Interviewer: The surface this nanobody covers belongs to a YlxR domain-containing protein from Micrococcales, and it combines helices, strands and loops, with greasy side chains set among charged ones.

The target sequence, possibly one domain of the protein, is MDGGDLRAGPVRTCVGCRRRDSQHLLVRVVRSSASSSRLQVDVRHHLPGRGAWLHPEPQCLHRALSRRAFDRAFRAPVDATDVESWIAQHVPGQHQARDDRQPESGSEH

The starting binder is QVQLQESGGGLVQPGGSLRLSCAASGSVSGIGAYGWYRQAPGKQRELVAAINLVLLIYYADSVKGRFTISRDNAKNTVYLQMNSLKPEDTAVYYCTARLPRRGKLYWGQGTQVTVSS

In silico complex, binder last:
């Protein structure tokens, strides 16, 4: 078994780390409406429109943001604020994955 | 470096239940997903269930409604509750864990589950 691949059923590529995974373990990111630049998380994979797939992990999100991967996937400047908030709220065992008051270097802050 | 230790396997009658546990140690704060695989004699290994950081879950069709995967992050442990067991569930069950971004899959040594009348 190749490492790092829990593939079963349909697979998609994470826009953050560029690795393939089962779509059941990914979130789909879509526009909040056809004309909106704001993105939202489509956990049930049922919302219409163009989608990007992302591991719901802070590191994949950070990679996607730093590489402007959502802008490429949606072929337009887009706003991932709600995706960032969703990840911060839903990642278990993470204490405030996003902290706007302390954006300092160093792991202690 | 992640080490995984399974427990809870054994012999059970058809219709019975077992709860598998898998304790993770080492660099466990980075685990992005856990999985349970099984391999019966002479068969290919198959992914039975997987769970990620946000509790999105995959189940193989053959176990849906009978098996439940869960994780306890405080104990760095993943569980597989197996109900309504059938002889075709007989296999060695392997716990797996994956770190984010690196994609490497760590494996436990496996625990035998035997469903037999």
């Amino acid at each position: 078994m190749d490492g790092g691949d829990l593939r079963a059923g349909p697979v998609r590529t994470c826009v953050g780390c560029r690795r393939r995974d089962s779509q059941h373990l990914l979130v789909r990111v879509v526009r909040s409406s056809a004309s909106s630049s704001r993105l939202q998380v489509d956990v049930r994979h049922h919302l219409p429109g163009r989608g990007a797939w992302l591991h719901p992990e802070p590191q994949c999100l950070h990679r996607a943001l730093s590489r402007r991967a959502f802008d490429r996937a949606f072929r337009a400047p887009v706003d991932a604020t709600d995706v960032e908030s969703w990840i911060a709220q839903h990642v278990p065992g993470q204490h405030q994955a996003r902290d706007d008051r302390q954006p300092e270097s160093g792991s202690e802050h | 470096q992640v080490q995984l230790q399974e427990s809870g396997g054994g012999l059970v009658q058809p219709g019975g239940s077992l709860r598998l546990s898998c304790a993770a140690s080492g660099s466990v704060s980075g685990i992005g997903a856990y999985g349970w695989y099984r391999q019966a004699p002479g068969k290919q290994r198959e992914l039975v269930a997987a769970i990620n950081l946000v509790l999105l879950i995959y189940y193989a069709d053959s176990v849906k409604g009978r098996f439940t995967i869960s994780r306890d992050n405080a104990k760095n442990t993943v569980y597989l509750q197996m109900n309504s067991l059938k002889p075709e569930d007989t296999a060695v069950y392997y716990c797996t864990a994956r770190l984010p971004r690196r994609g490497k899959l760590y494996w436990g040594q496996g625990t035998q589950v035997t469903v037999s009348s």

Numbering is sequential along each chain, with no antibody scheme. How does the binder sit?

Designer: All structures and binding effects here are predictions from scoring modelled interfaces, not measurements. CDR2 lies against the target's H24, L25 and a patch around P56, W86 and V91. CDR3 reaches the target's L6, D21, E57 and Q59. Each step makes one swap in the parent sequence, the best binder so far.

Interviewer: We begin with L105->S in CDR3, where leucine rests on the target's G4 and L6. What happens?

Designer: The swap is predicted to be neutral, so the parent sequence stays. Serine makes no lasting contact, which suggests that leucine's grip there is worth little.

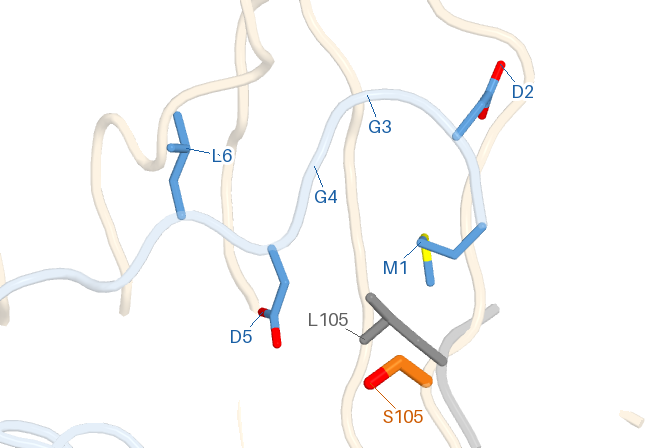
L105->S near target G4 and L6, with the old side chain gray, the new one orange and target residues blue. Only one of the repeated predictions is pictured each time, with dashes for its possible hydrogen bonds; the discussion ignores those that don't recur across predictions.

Interviewer: What about G32->D in CDR1? The glycine just grazes the target's E57.

Designer: Predicted affinity falls, and the binder has no reliable placement. Putting an acid beside a glutamate may cause repulsion.

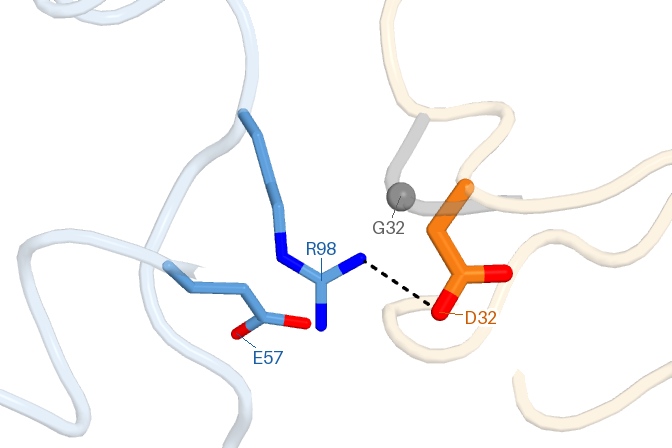
G32->D with target E57 and R98.

Interviewer: In CDR2, L53 leans on the target's E57 and V91. How does L53->M do?

Designer: It is level by the score and isn't kept. The binder shifts, and methionine holds V91 but not E57. Another sizeable hydrophobic side chain seems an adequate substitute.

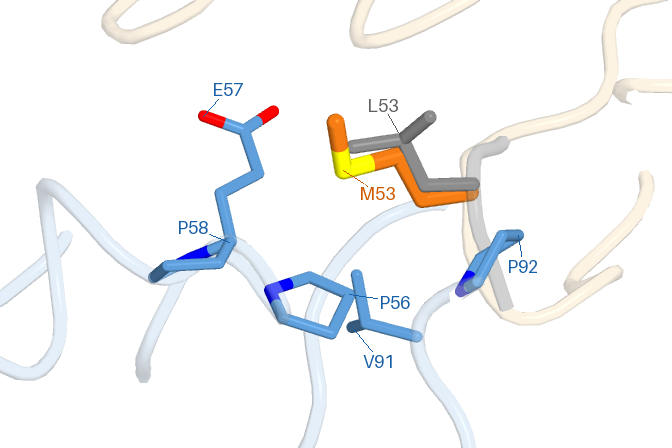
L53->M with target E57 and V91.

Interviewer: And T96->Q, at a CDR3 threonine that brushes the target's L6?

Designer: That is predicted to be deleterious. The modelled complex becomes uncertain, and such a faint original contact doesn't explain why.

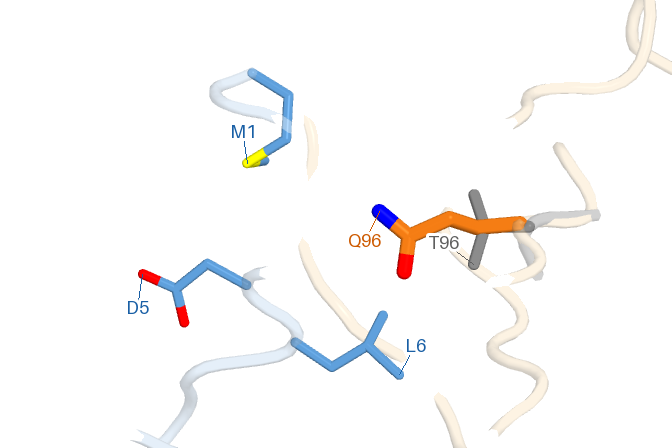
T96->Q laid onto the earlier design's pose, near target D5 and L6.

Interviewer: A50 in CDR2 sits against the target's L25. What does A50->D do?

Designer: It underperforms in silico, with no dependable binding arrangement. Pressing a charge against leucine probably costs it water without supplying a partner.

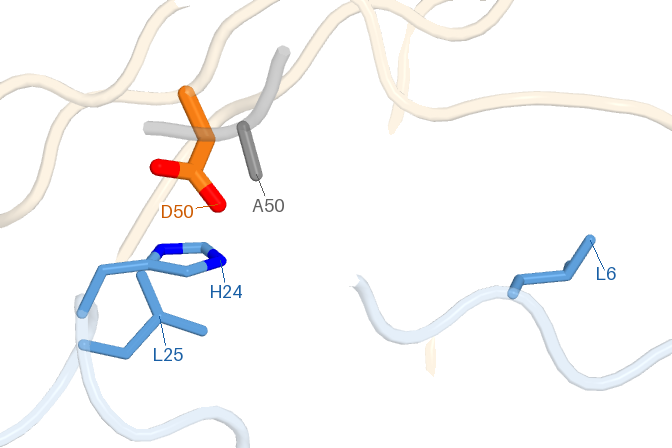
A50->D with target H24 and L25.

Interviewer: L53->G removes the side chain that meets the target's E57 and V91. What is the result?

Designer: It is predicted to impair binding, and the placement turns doubtful. Since methionine is tolerated, I infer that this position needs hydrophobic bulk.

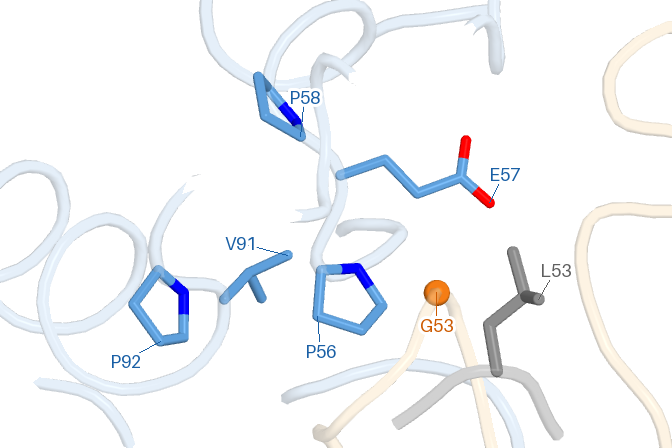
L53->G with target E57 and V91.

Interviewer: A33 in CDR1 only skims the target's L6. How about A33->F?

Designer: The variant is inferior by the score and has no trustworthy docked position. The ring may be too large for the space, though the contacts can't confirm that.

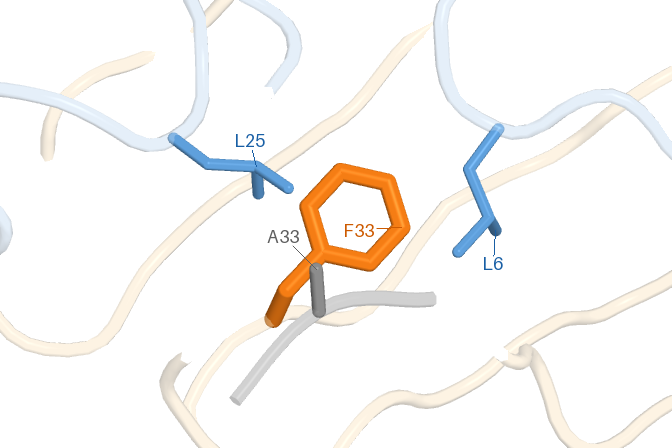
A33->F with target L6 and L25.

Interviewer: Take P100->L, where the CDR3 proline lies against the target's E57.

Designer: Predicted affinity drops, and no convincing complex emerges. Proline restricts the backbone, so it may hold the loop in a useful shape.

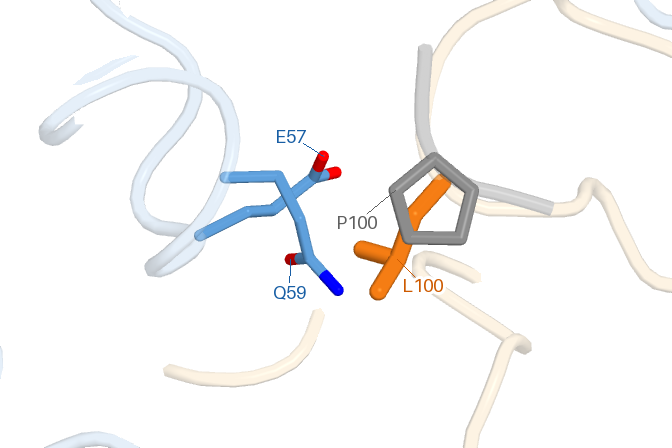
P100->L with target E57 and Q59.

Interviewer: V54 in CDR2 nestles among the target's P56, W86 and H90. What comes of V54->L?

Designer: Leucine underperforms in silico, leaving the binding geometry unclear. It is just as greasy but longer, so the site may be selective about shape.

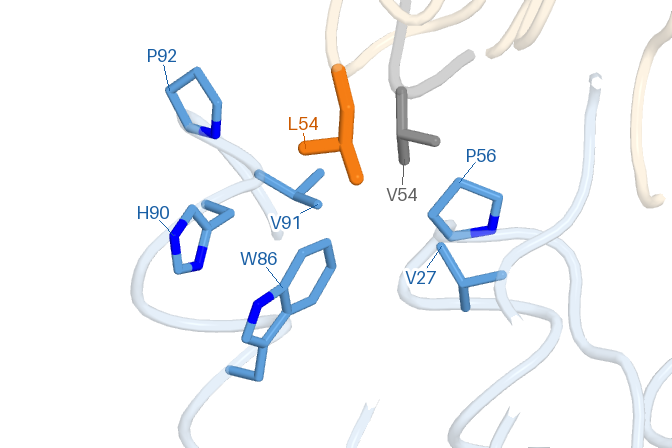
V54->L with target P56, W86 and H90.

Interviewer: Y58, also in CDR2, covers the target's A8 and H24. What of Y58->K?

Designer: The swap is predicted to be deleterious, and the binder finds no settled position. A positive charge may be unwelcome on this arginine-rich part of the target.

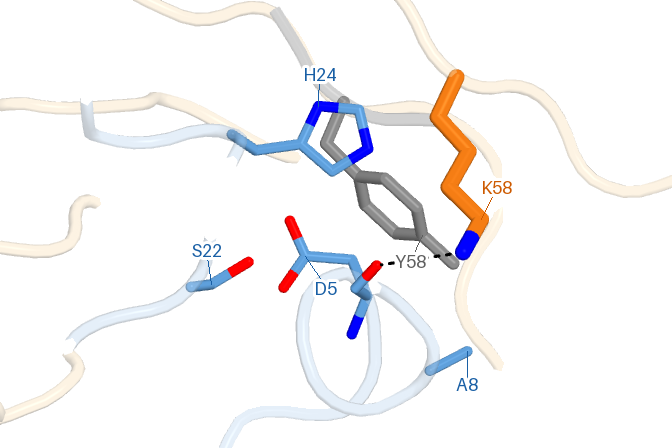
Y58->K with target A8, S22 and H24.

Interviewer: How does V54->T fare against the target's P56, W86 and H90?

Designer: It is inferior by the score, again with an uncertain placement. Threonine has valine's shape but carries a hydroxyl. Together with leucine, this suggests that the site wants something both compact and nonpolar.

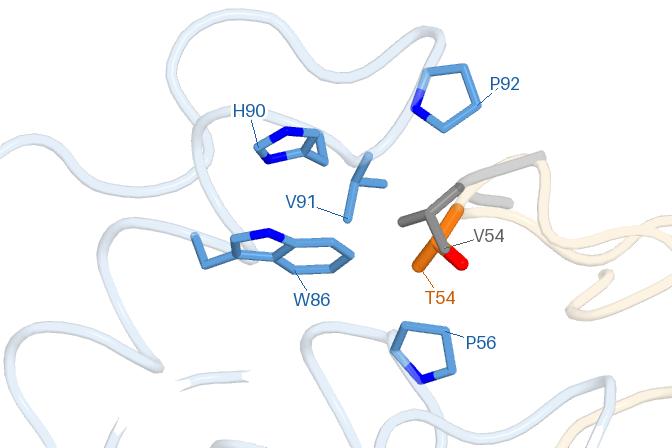
V54->T laid onto the earlier design's pose, with target P56, W86 and H90.

Interviewer: R102 in CDR3 makes glancing contact with the target's R19. What does R102->S give?

Designer: It is predicted to improve binding and enters the parent sequence. S102 forms a backbone hydrogen bond with R19, and the binder's R101 gains one with the target's R63. Removing a positive charge near these arginines plausibly lets the loop approach.

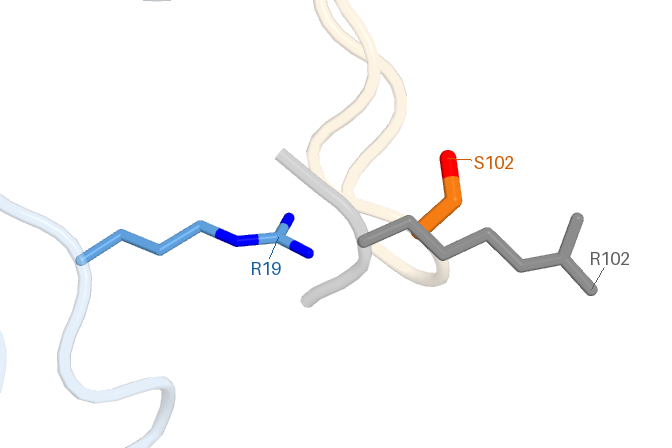
R102->S beside target R19, with the old binder laid onto the new pose.

Interviewer: What about Y58->D, replacing the tyrosine over the target's A8 and H24?

Designer: Predicted affinity rises, and the swap is carried forward. Aspartate forms a salt bridge with the target's R7, hydrogen bonds to S22 and H24, and lies against L25. The binder shifts, so its L47 and L105 leave the target's L6, and its R98 loses the salt bridge to D21. Given the result with lysine, this area appears to favor a negative charge that accepts hydrogen bonds.

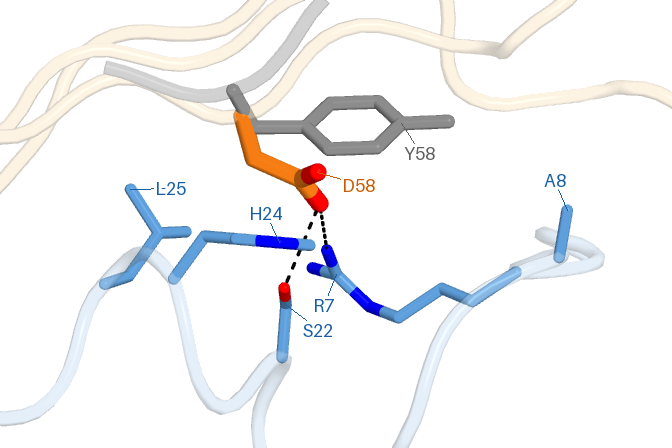
Y58->D with target R7, S22, H24 and L25.

Interviewer: The binder's R101 now has that backbone hydrogen bond to the target's R63. What happens with R101->L?

Designer: It outperforms the parent sequence in silico by a wide margin and is kept. Leucine fits against the target's C17, Q59, C60 and R63, while its backbone hydrogen bonds to R19. It likely buries nonpolar surface around the cysteines and removes another positive charge from among the arginines.

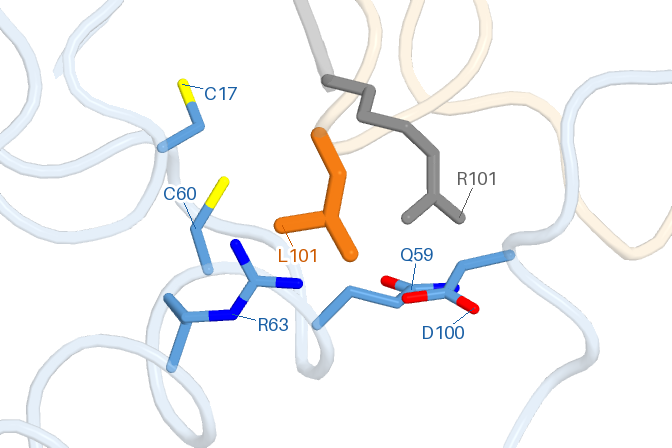
R101->L with target C17, Q59, C60 and R63.

Interviewer: S29 in CDR1 has no persistent contact with the target. And S29->R?

Designer: It is predicted to be neutral and is left out. Arginine finds no steady partner either, so the position probably faces solvent.

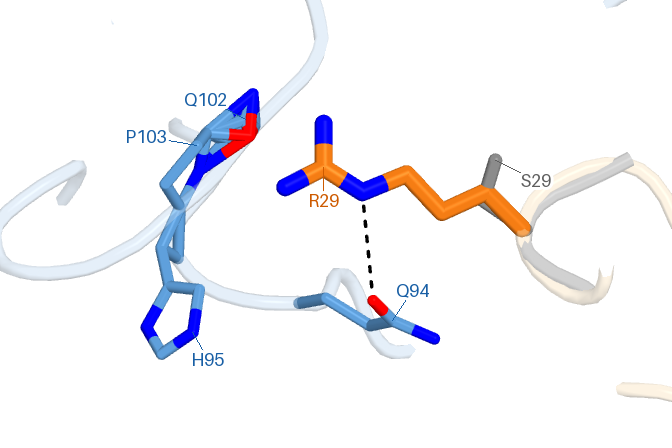
S29->R near target Q94 and H95, with the old binder laid onto the new pose.

Interviewer: Its neighbor G30 lightly touches the target's Q59. What does G30->L change?

Designer: Predicted affinity is about the same, and the parent sequence stands. Leucine makes no regular contact, so its extra surface seems to go unused.

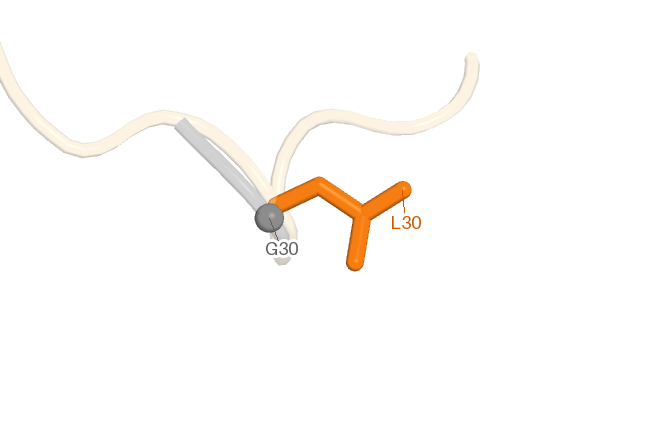
G30->L with the old binder laid onto the new pose and no target residue close enough to draw.

Interviewer: I51 in CDR2 has no stable contact with the target. How does I51->Y turn out?

Designer: It is predicted to be strongly deleterious, with no credible placement. Interface contacts don't explain this. The position usually points into a nanobody's core, so tyrosine might distort CDR2.

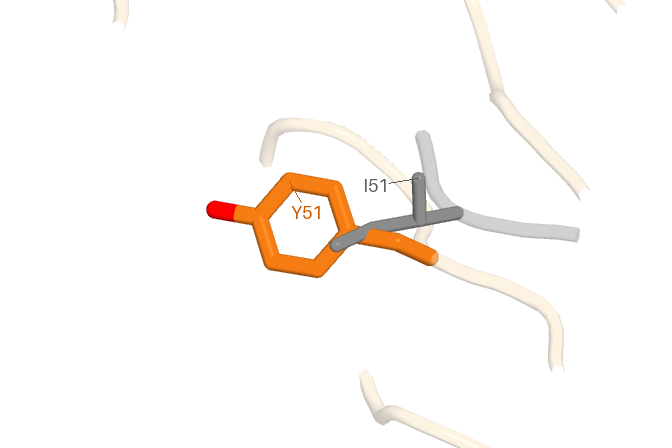
I51->Y, with no target residue close enough to draw.

Interviewer: I57, in the same loop, brushes the target's H24 and L25. What about I57->L?

Designer: The two are level by the score, so isoleucine stays. Leucine makes the same faint contacts, suggesting that branching matters little here.

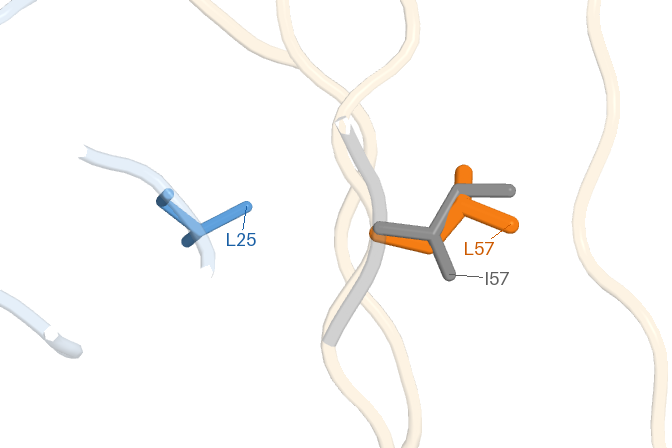
I57->L with target L25.

Interviewer: With the current parent sequence, what does G32->D do? Glycine still grazes the target's E57.

Designer: Predicted affinity falls sharply, and the swap is dropped. Aspartate sits close to the like charge of E57, and the binder shifts. Its A50 loses the target's L25, its L53 leaves E57, and its R98 loses the salt bridge it has by now formed with E57. Repulsion would fit both this result and the earlier one.

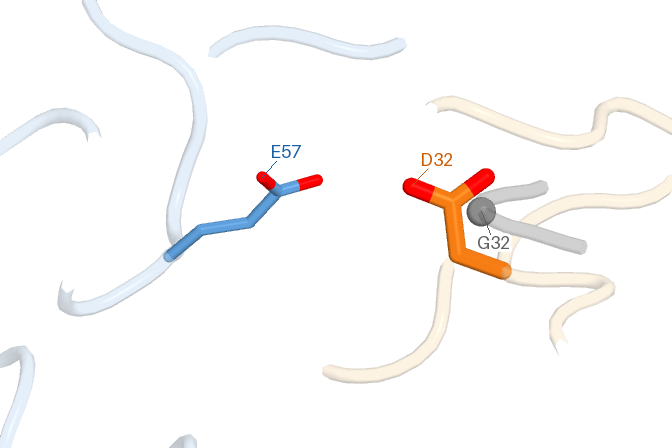
G32->D beside target E57, with the old binder laid onto the new pose.

Interviewer: Which design is best overall?

Designer: The one combining R102->S, Y58->D and R101->L. It is far superior to the start by the score, and its interface is predicted with confidence.

Its sequence is QVQLQESGGGLVQPGGSLRLSCAASGSVSGIGAYGWYRQAPGKQRELVAAINLVLLIDYADSVKGRFTISRDNAKNTVYLQMNSLKPEDTAVYYCTARLPLSGKLYWGQGTQVTVSS

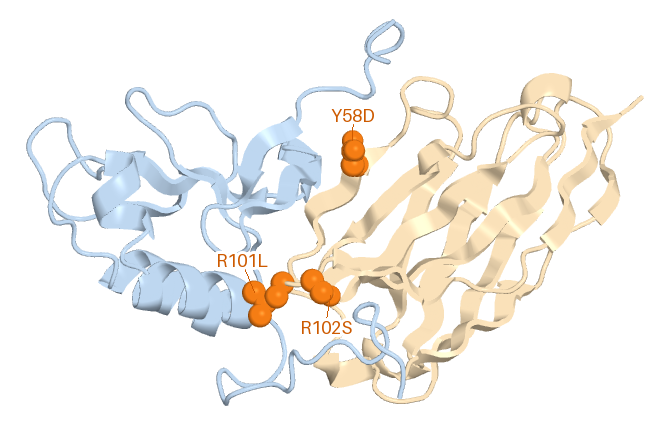
The final complex, with the target pale blue, the binder pale orange and side chains that differ from the start as orange spheres.

Interviewer: So what does this target want from a binder?

Designer: In CDR2, the predictions favor small, nonpolar A50 against the target's L25, hydrophobic bulk at 53 against V91, and valine at 54 among P56, W86 and H90. The binder's N52 hydrogen bonds to the backbone of L25, and its L56 rests on that residue. Aspartate suits binder position 58, which in the final model hydrogen bonds to the target's S22 and lies against H24 and L25.

In CDR3, they favor leucine at 101 against the target's C17 and C60, and serine at 102, both making backbone hydrogen bonds to R19. The binder's P100 rests on the target's E57 and Q59, and its R98 pairs with E57.

They disfavor positive charges at binder positions 58, 101 and 102, acids at 32 and 50, aromatic rings at 33 and 51, and glutamine at 96. Stripping the side chain from 53 or replacing V54 or P100 also looks costly, while the swaps tried at 29, 30, 57 and 105 make little predicted difference.